Mutating an antibody Fv against the immunity repressor

The target is the immunity repressor: MDDYGKRFGDAVAAELRAQRARKRITFDALAAQTGLAKTTVLNYLNGHRDIPMPAFFDLCRALDVSPRAIFLAAQDAIEDQ

The starting Fv, with its heavy chain (HC) and light chain (LC) each numbered sequentially: VH: EVQLQQSGPELVKPGASVKMSCKASGYSITNGRMHWVKQKPGQGLEWIGYIRIRKDEIKYNEKFKGKATLTSDKSSSTAYMELSSLTSEDSAVYYCARGTAFDYWGQGTLVTVSA VL: DIVMTQSPATLSVTPGDRVSLSCRASQSVDERLHWYRQKSHESPRLLIKYVTLLDSGIPSRFSGSGSGSDFTLSINSVEPEDVGVYYCQNRYQLPLTFGSGTKLEIK

Predicted starting complex, target first:
């Protein structure tokens, strides 16, 4: 069985990654708006590093998406698995 | 690529039954829920119910209990809806739609109930 | 059942206009609120899920806002291809319910 926490974190990263692409916000813009290094943003959104809660909220603000919406979407995605 | 292909239009008489299909491709039909939605000509959308194959779970809008019966066949990746005791009020387009956000819809099945 | 009330019923606009479509729920639906557009003779198309999240292939001129029971879909510069009927949907509890729709048309 898969680790629930890892599956949830991967789903969160996947949704953030999708929203960035759909809203056409560059990684450079995300890094600038969050104050994170570009490589850090890439690692978070590609699932190579777990996203700390402060970074998660900063990314949501930069993408103009609700953190709650991201959690609900991620939760529903893994429940459908 | 995800697709939901529905069966063709049906012309039926009052009192009869009709069974329509929704074939899923590009994903496993056992993932998530398959929903059904009714739309009468020129009108809005009405949720009928869903089937969740993996959990053996079926939920109906109370308005459609006794009217609609949802089933599935995972070996053919197909969900079915049967409408019974048809009346003119059942004339509509019926859609299947998948998932928690209805991110994919079938093309619709037109049912026309005519004497 | 949660009643979804959309306004206006019809909205006639000129290309380039910024428009907002209203959706009110009879009780809180949290952020489990989705928006669809249905073009003439087509299936509905998901635009926005969970109030603010764009679906794949949806132009960034579309955005959503709101919370609880009061929600807005915005199009910041309407294009002719945006004509159709827009529906909001409660996904908070069964039965799932749709609003009556807002028809968007070009003058």
């Amino acid at each position: 069985m898969d680790d629930y926490g890892k599956r949830f974190g991967d789903a969160v990263a996947a949704e953030l990654r999708a929203q960035r692409a759909r809203k056409r916000i560059t990684f450079d813009a995300l890094a600038a708006q969050t104050g994170l290094a570009k490589t850090t943003v890439l690692n978070y959104l590609n699932g190579h590093r777990d996203i700390p809660m402060p970074a998660f909220f900063d990314l949501c603000r930069a993408l103009d998406v609700s953190p709650r919406a991201i959690f609900l979407a991620a939760q529903d995605a893994i429940e459908d698995q | 690529e995800v697709q939901l292909q529905q069966s063709g239009p049906e012309l039926v008489k009052p009192g009869a039954s009709v069974k329509m299909s929704c074939k899923a491709s590009g994903y496993s039909i056992t993932n998530g829920r398959m929903h059904w939605v009714k739309q009468k000509p020129g009108q809005g959308l009405e949720w009928i119910g869903y089937i969740r194959i993996r959990k053996d779970e079926i939920k109906y809008n109370e308005k459609f209990k006794g009217k609609a019966t949802l089933t599935s066949d995972k070996s053919s990746s197909t969900a079915y809806m049967e409408l019974s005791s048809l009346t003119s009020e059942d004339s509509a387009v019926y859609y299947c739609a998948r998932g928690t956000a209805f991110d994919y819809w079938g093309q619709g099945t037109l049912v026309t109930v005519s004497a | 059942d949660i009643v979804m009330t959309q306004s206006p019923a019809t909205l006639s606009v000129t290309p380039g206009d910024r428009v907002s479509l209203s959706c009110r729920a009879s009780q809180s639906v949290d952020e489990r609120l989705h928006w669809y557009r249905q073009k003439s003779h087509e299936s509905p198309r998901l635009l926005i899920k969970y109030v603010t999240l764009l679906d794949s292939g949806i132009p960034s001129r579309f955005s959503g806002s709101g919370s609880g029971s009061d929600f807005t879909l915005s199009i910041n510069s309407v294009e002719p291809e945006d004509v159709g009927v827009y529906y909001c949907q409660n996904r908070y509890q069964l039965p799932l319910t749709f609003g009556s729709g807002t028809k968007l048309e070009i003058k």

Every structure and change in binding described here is a prediction, and none has been measured.

1. LC E31→L leaves predicted affinity about the same. In CDR-L1, the glutamate hydrogen-bonds to target S66 and the A69 backbone while resting against R68. Leucine gives up those bonds and lies against target R68, A69 and L72, while LC R32 loses touch with L72. Nonpolar contact may roughly repay the lost polar bonds. The starting Fv remains the current lead.

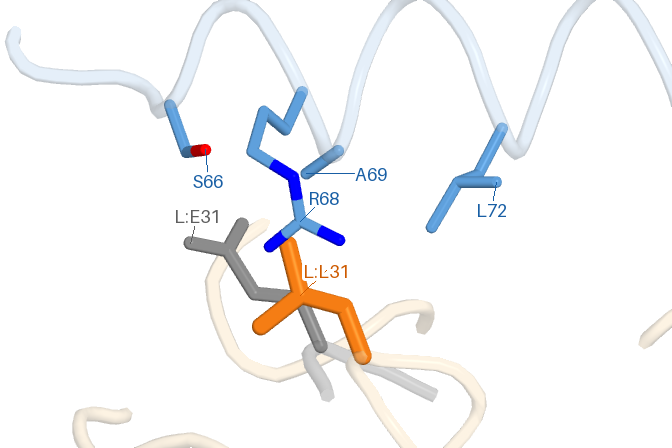
LC E31→L beside target S66, R68, A69 and L72, with the old side chain gray, the new one orange and the target residues blue. Dashes in these pictures mark polar contacts in a single prediction; the discussion ignores those that don't recur across predictions.

2. HC R52→W + LC L53→I is disfavored by the calculation. The CDR-H2 arginine forms a salt bridge with target E79 and hydrogen-bonds to its backbone, whereas tryptophan only grazes it. In CDR-L2, isoleucine keeps the leucine's contacts with target Q19, A69 and I70 but misses E15 and V65. HC G32 and R33 also lose their bonds to target D80. Either mutation could be responsible, and neither is kept.

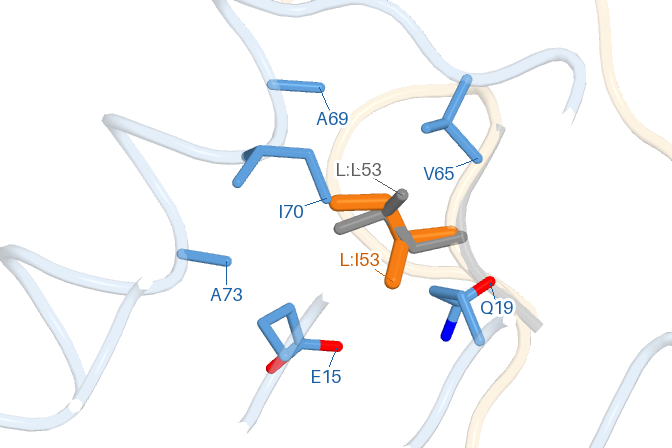
LC L53→I among target E15, Q19, V65, A69, I70 and A73.

3. With LC E31→D + LC Y50→F + LC L54→E, predicted affinity hardly moves. Aspartate trades the glutamate's hydrogen bonds for a salt bridge to target R68. In CDR-L2, phenylalanine covers the same helical surface as tyrosine but cannot hydrogen-bond to target D76. LC E54 pairs with target R22, while the leucine's backbone hydrogen bonds and its contact with target K23 disappear. Gains and losses plausibly cancel, and the current lead stays.

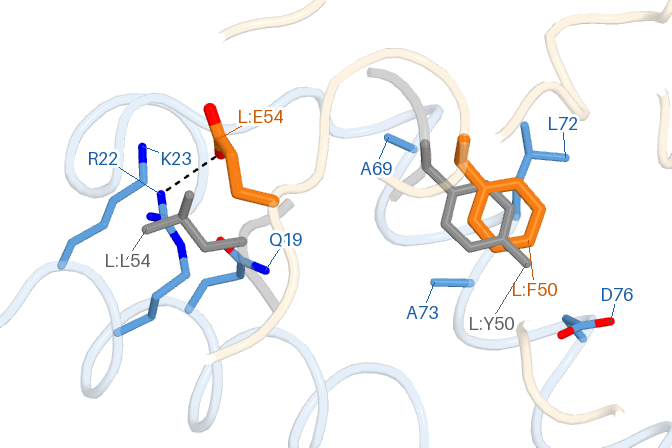
LC Y50→F and LC L54→E with target Q19, R22, K23, A69, L72, A73 and D76.

4. LC T52→N is essentially neutral in the calculation. This CDR-L2 threonine hydrogen-bonds to the backbone of target S66. Asparagine loses that bond and only skims target K23, D64, V65, S66 and A69. New hydrogen bonds between HC T100 and target D80 may compensate. The mutation is not carried forward.

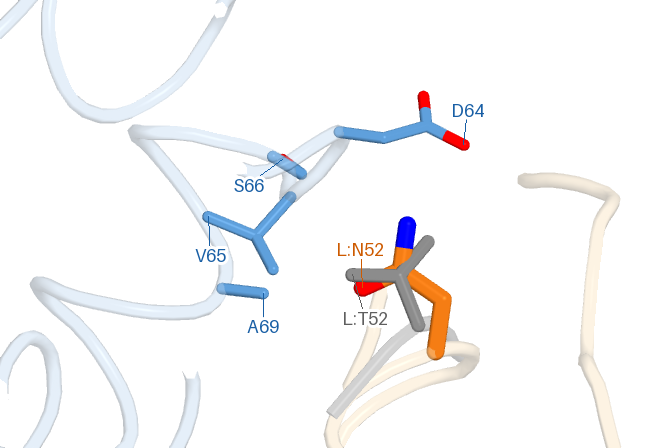
LC T52→N near target D64, V65, S66 and A69.

5. Predicted affinity decreases sharply with LC Y50→R + LC T52→S. The tyrosine lies across target A69, L72, A73 and D76 and hydrogen-bonds to D76, while the threonine bonds to the target S66 backbone. The mutant cannot be placed reliably on the target, so its contacts are unknown. A flexible, charged arginine may be a poor match for that mostly nonpolar patch, though the serine could contribute too. Both are dropped.

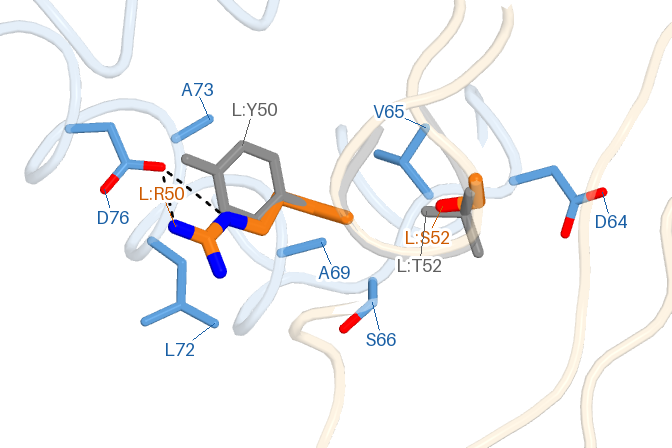
LC Y50→R and LC T52→S with target D64, V65, S66, A69, L72, A73 and D76.

6. LC E31→Y is expected to enhance affinity and becomes the current lead. The glutamate's hydrogen bonds to target S66 and A69 are gone, and the tyrosine instead rests against S66, R68 and A69. Since leucine brings no gain here, the likely advantage is a broad, flat ring fitting where the target loop meets the helix, rather than hydrophobicity alone.

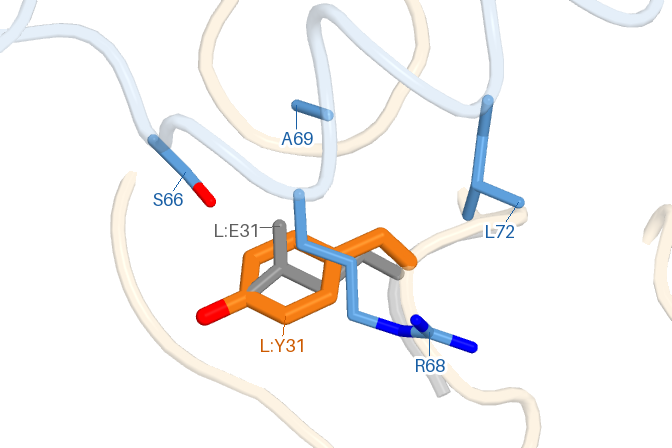
LC E31→Y next to target S66, R68, A69 and L72.

7. The calculation favors HC R52→F + HC A101→T + LC T52→D, and all three join the current lead. LC D52 keeps the bond to the target S66 backbone, adds one to the serine's side chain and touches target V65. HC F52 gives up the salt bridge to target E79, and HC position 101, in CDR-H3, has no lasting target contact before or after. HC T100 gains a hydrogen bond to target D80. A carboxylate suits the serine's hydrogen-bond donors, but this design cannot apportion the gain.

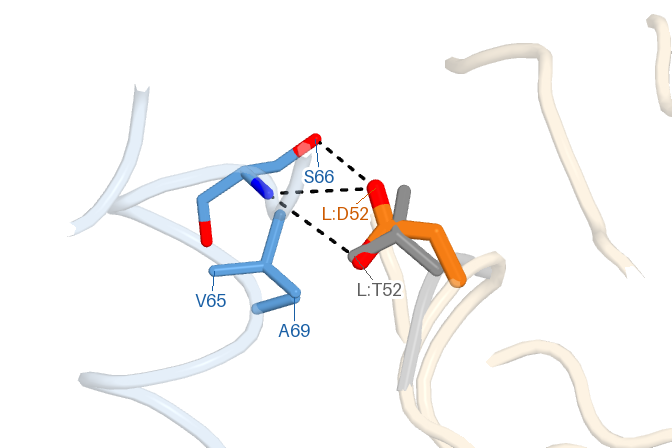
LC T52→D alongside target V65, S66 and A69.

8. LC L53→Y + LC S56→T is predicted to destabilize the complex greatly. The leucine nestles among target E15, Q19, V65, A69 and I70, spanning two helices. Tyrosine hydrogen-bonds to E15 and Q19 but loses the nonpolar V65 and I70, and elsewhere LC D30 loses its salt bridge to target R68. LC position 56 only brushes target R22 either way, so a poorly fitting tyrosine is the likelier, though unproven, cause. The current lead stands.

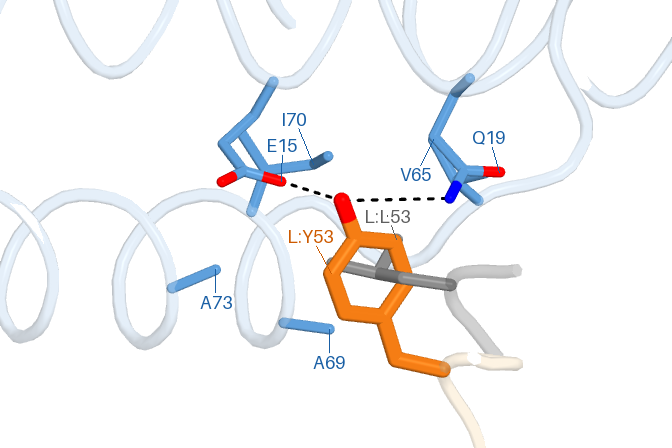
LC L53→Y among target E15, Q19, V65, A69, I70 and A73.

9. For HC R33→G + LC D30→G, predicted affinity is much lower. In the current lead, the CDR-H1 arginine pairs with target E79 and the CDR-L1 aspartate with target R68, at opposite ends of one helix. Neither glycine holds any steady contact. Losing two salt bridges is the simplest explanation, although glycine may also loosen the loops. Neither mutation is retained.

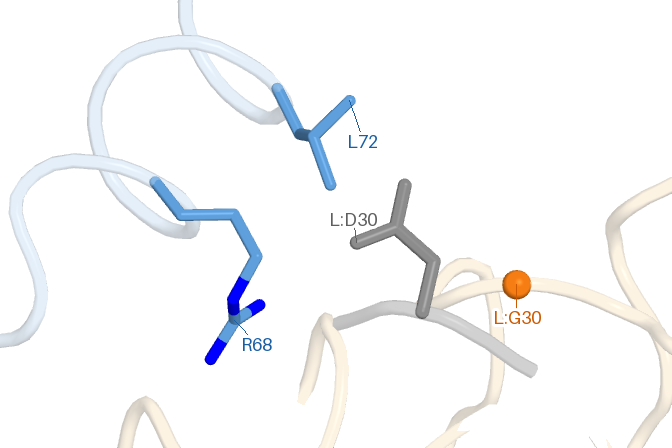
LC D30→G with target R68 and L72.

10. Predicted affinity increases with LC R91→D + LC L96→A, making this the current lead. Neither CDR-L3 position has a persistent target contact before or after. Elsewhere, HC R54 settles against target Q81, and LC D30 lies less closely against target R68 while keeping its salt bridge. These small shifts do not explain the gain, which may be indirect.

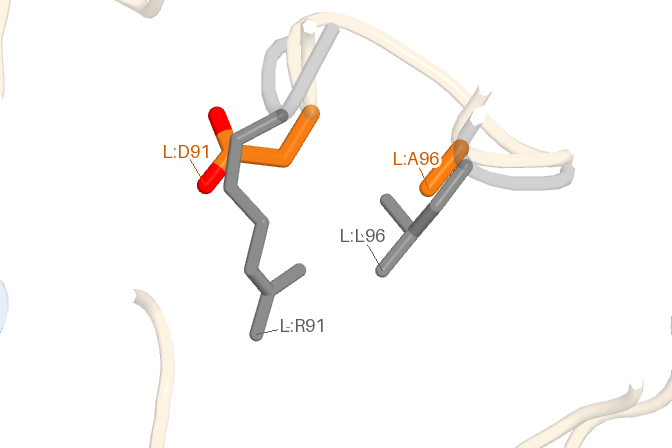
LC R91→D and LC L96→A, with no target residue close enough to be drawn.

11. HC G99→L + LC L53→F + LC L54→Y is strongly disfavored by the calculation. The new CDR-H3 leucine presses on target D80, which glycine hardly reaches. LC F53 gains target A73 but loses E15, and LC Y54 lacks the backbone hydrogen bond to target Q19. The salt bridge from LC K49 to target E15 breaks, LC Y50 leaves target A69, and LC D91 ends up near the like-charged target D76. The added bulk may shift the interface, and all three are discarded.

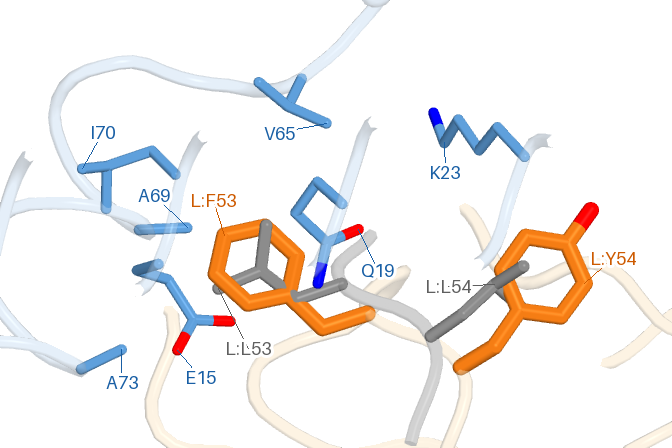
LC L53→F and LC L54→Y with target E15, Q19, K23, V65, A69, I70 and A73.

12. HC R54→L + HC G99→E is expected to reduce affinity. The CDR-H2 arginine lies against target Q81 and hydrogen-bonds to its backbone, while leucine makes only glancing contact. The glutamate brings a negative charge close to target D80, and HC T100 loses contact with target D76. Both mutations make the heavy chain less positive beside an acidic stretch, which probably works against them. The current lead is unchanged.

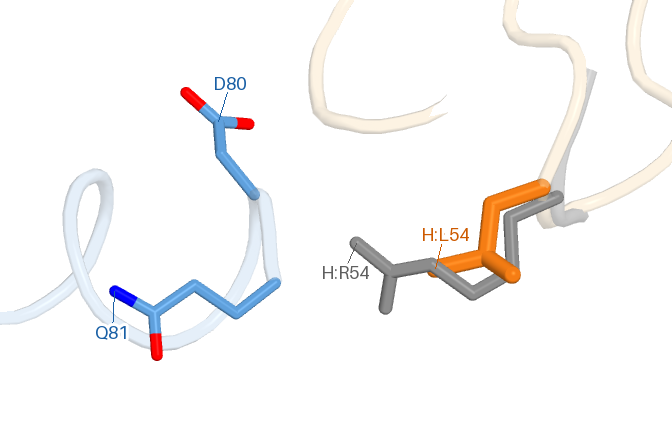
HC R54→L near target D80 and Q81.

13. LC Y31→F makes no appreciable difference to predicted affinity. Phenylalanine covers target S66, R68 and A69 just as tyrosine does. Because only the hydroxyl is removed, this supports the idea that the ring is what matters here. The current lead keeps its tyrosine.

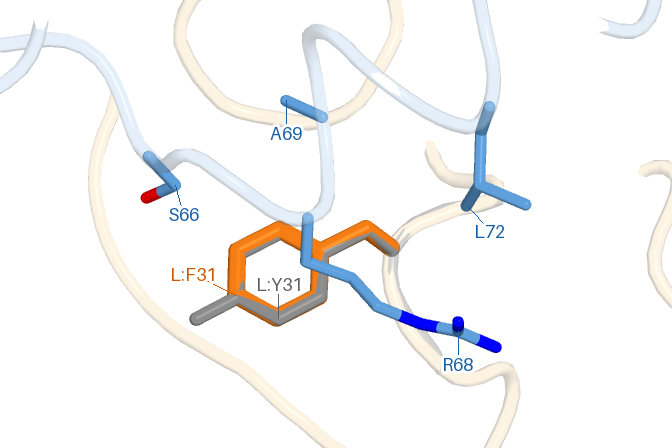
LC Y31→F beside target S66, R68, A69 and L72.

14. Predicted affinity is lower for LC Y50→L + LC L54→E. LC L50 still meets target A69, L72 and A73 but no longer reaches D76, and LC R32 loses target L72. LC E54 retains the backbone hydrogen bonds to target Q19 and R22 but drops K23. The same glutamate is tolerated alongside LC F50 in design 3, which hints that losing the ring is the problem, although the backgrounds differ. Neither mutation is kept.

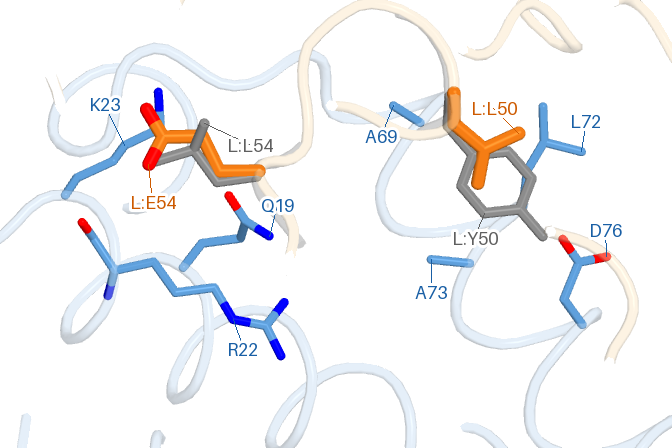
LC Y50→L and LC L54→E with target Q19, R22, K23, A69, L72, A73 and D76.

15. LC Y50→L + LC L53→V + LC S56→Y is expected to reduce affinity substantially. LC L50 again misses target D76, and the shorter valine loses the leucine's contacts with target V65 and I70. LC Y56, like the serine, scarcely meets target R22. Shrinking two central side chains probably leaves the interface underfilled, with nothing gained at its edge. The current lead holds.

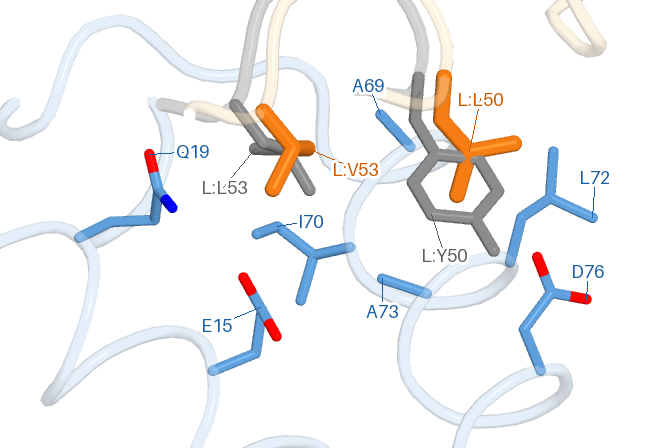
LC L53→V and LC Y50→L with target E15, Q19, A69, I70, L72, A73 and D76.

16. The calculation heavily disfavors LC Y50→L + LC L53→Q. Of the tyrosine's four partners, LC L50 keeps only target L72 and A73. Glutamine touches target E15, Q19 and I70 and hydrogen-bonds to the A69 backbone, but loses V65. That bond may not repay the cost of putting an amide in a partly nonpolar site, especially with the nearby ring gone. Both mutations are set aside.

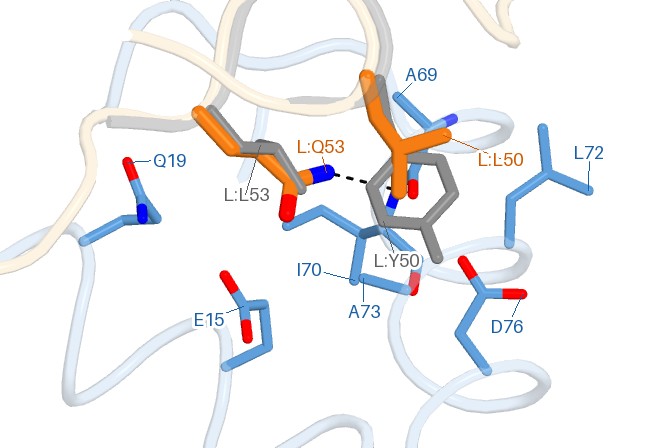
LC L53→Q and LC Y50→L with target E15, Q19, A69, I70, L72, A73 and D76.

17. LC D52→T + LC S56→W is predicted to destabilize the complex. Threonine keeps the bond to the target S66 backbone but loses the aspartate's bond to that side chain and its close fit against target V65 and S66. Tryptophan, despite its size, only grazes target R22, as serine does. This agrees with a role for the aspartate in design 7, though neither design isolates it. The current lead stays.

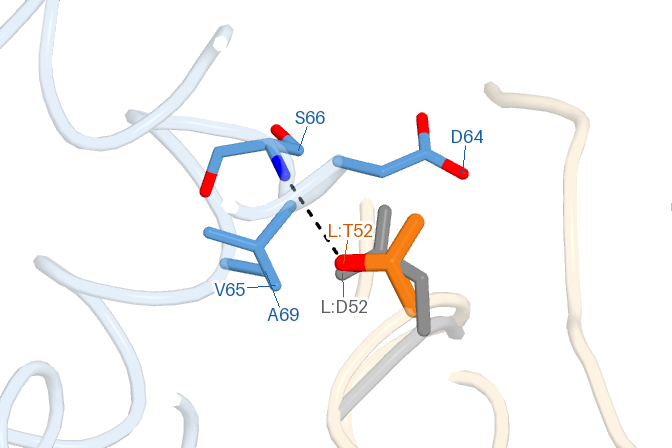
LC D52→T near target D64, V65, S66 and A69.

The best overall is design 10, which carries HC R52→F + HC A101→T + LC E31→Y + LC T52→D + LC R91→D + LC L96→A. Its predicted affinity is much higher than the starting Fv's, and its interface is modelled with confidence.

Its sequence: VH: EVQLQQSGPELVKPGASVKMSCKASGYSITNGRMHWVKQKPGQGLEWIGYIFIRKDEIKYNEKFKGKATLTSDKSSSTAYMELSSLTSEDSAVYYCARGTTFDYWGQGTLVTVSA VL: DIVMTQSPATLSVTPGDRVSLSCRASQSVDYRLHWYRQKSHESPRLLIKYVDLLDSGIPSRFSGSGSGSDFTLSINSVEPEDVGVYYCQNDYQLPATFGSGTKLEIK

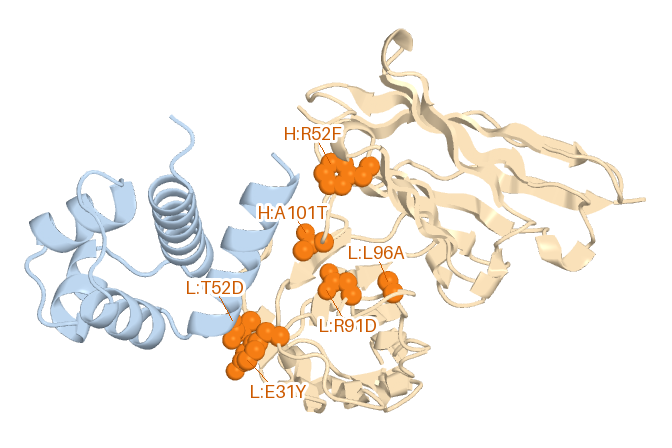
The whole final complex, with the target pale blue, the binder pale orange and the side chains that differ from the start as orange spheres.

Against this target, the predictions favor a closely fitted light-chain core. LC 53 prefers leucine, reaching target V65 and I70 between the helices. LC 50 appears to want an aromatic ring across target A69, L72, A73 and D76. The clearest single gain is a ring at LC 31, either tyrosine or phenylalanine, over target S66, R68 and A69. Aspartate at LC 52 seems to suit target S66, while LC L54 meets target Q19, R22 and K23 through its backbone and side chain.

Around that core, the predictions favor complementary charges: LC D30 with target R68, LC R32 with target D76, LC K49 with target E15, and HC R33, R54 and K55 facing target E79, D80 and Q81. LC D91 and A96 are favored as a pair, without direct contact to explain why.

The calculations argue against replacing LC L53, putting leucine or arginine at LC 50, removing the HC R33 and LC D30 salt bridges together, and adding negative charge near target D80. Each of these warnings comes from combined mutations, so the individual costs remain uncertain. Larger side chains at LC 56 gain no useful modelled contact.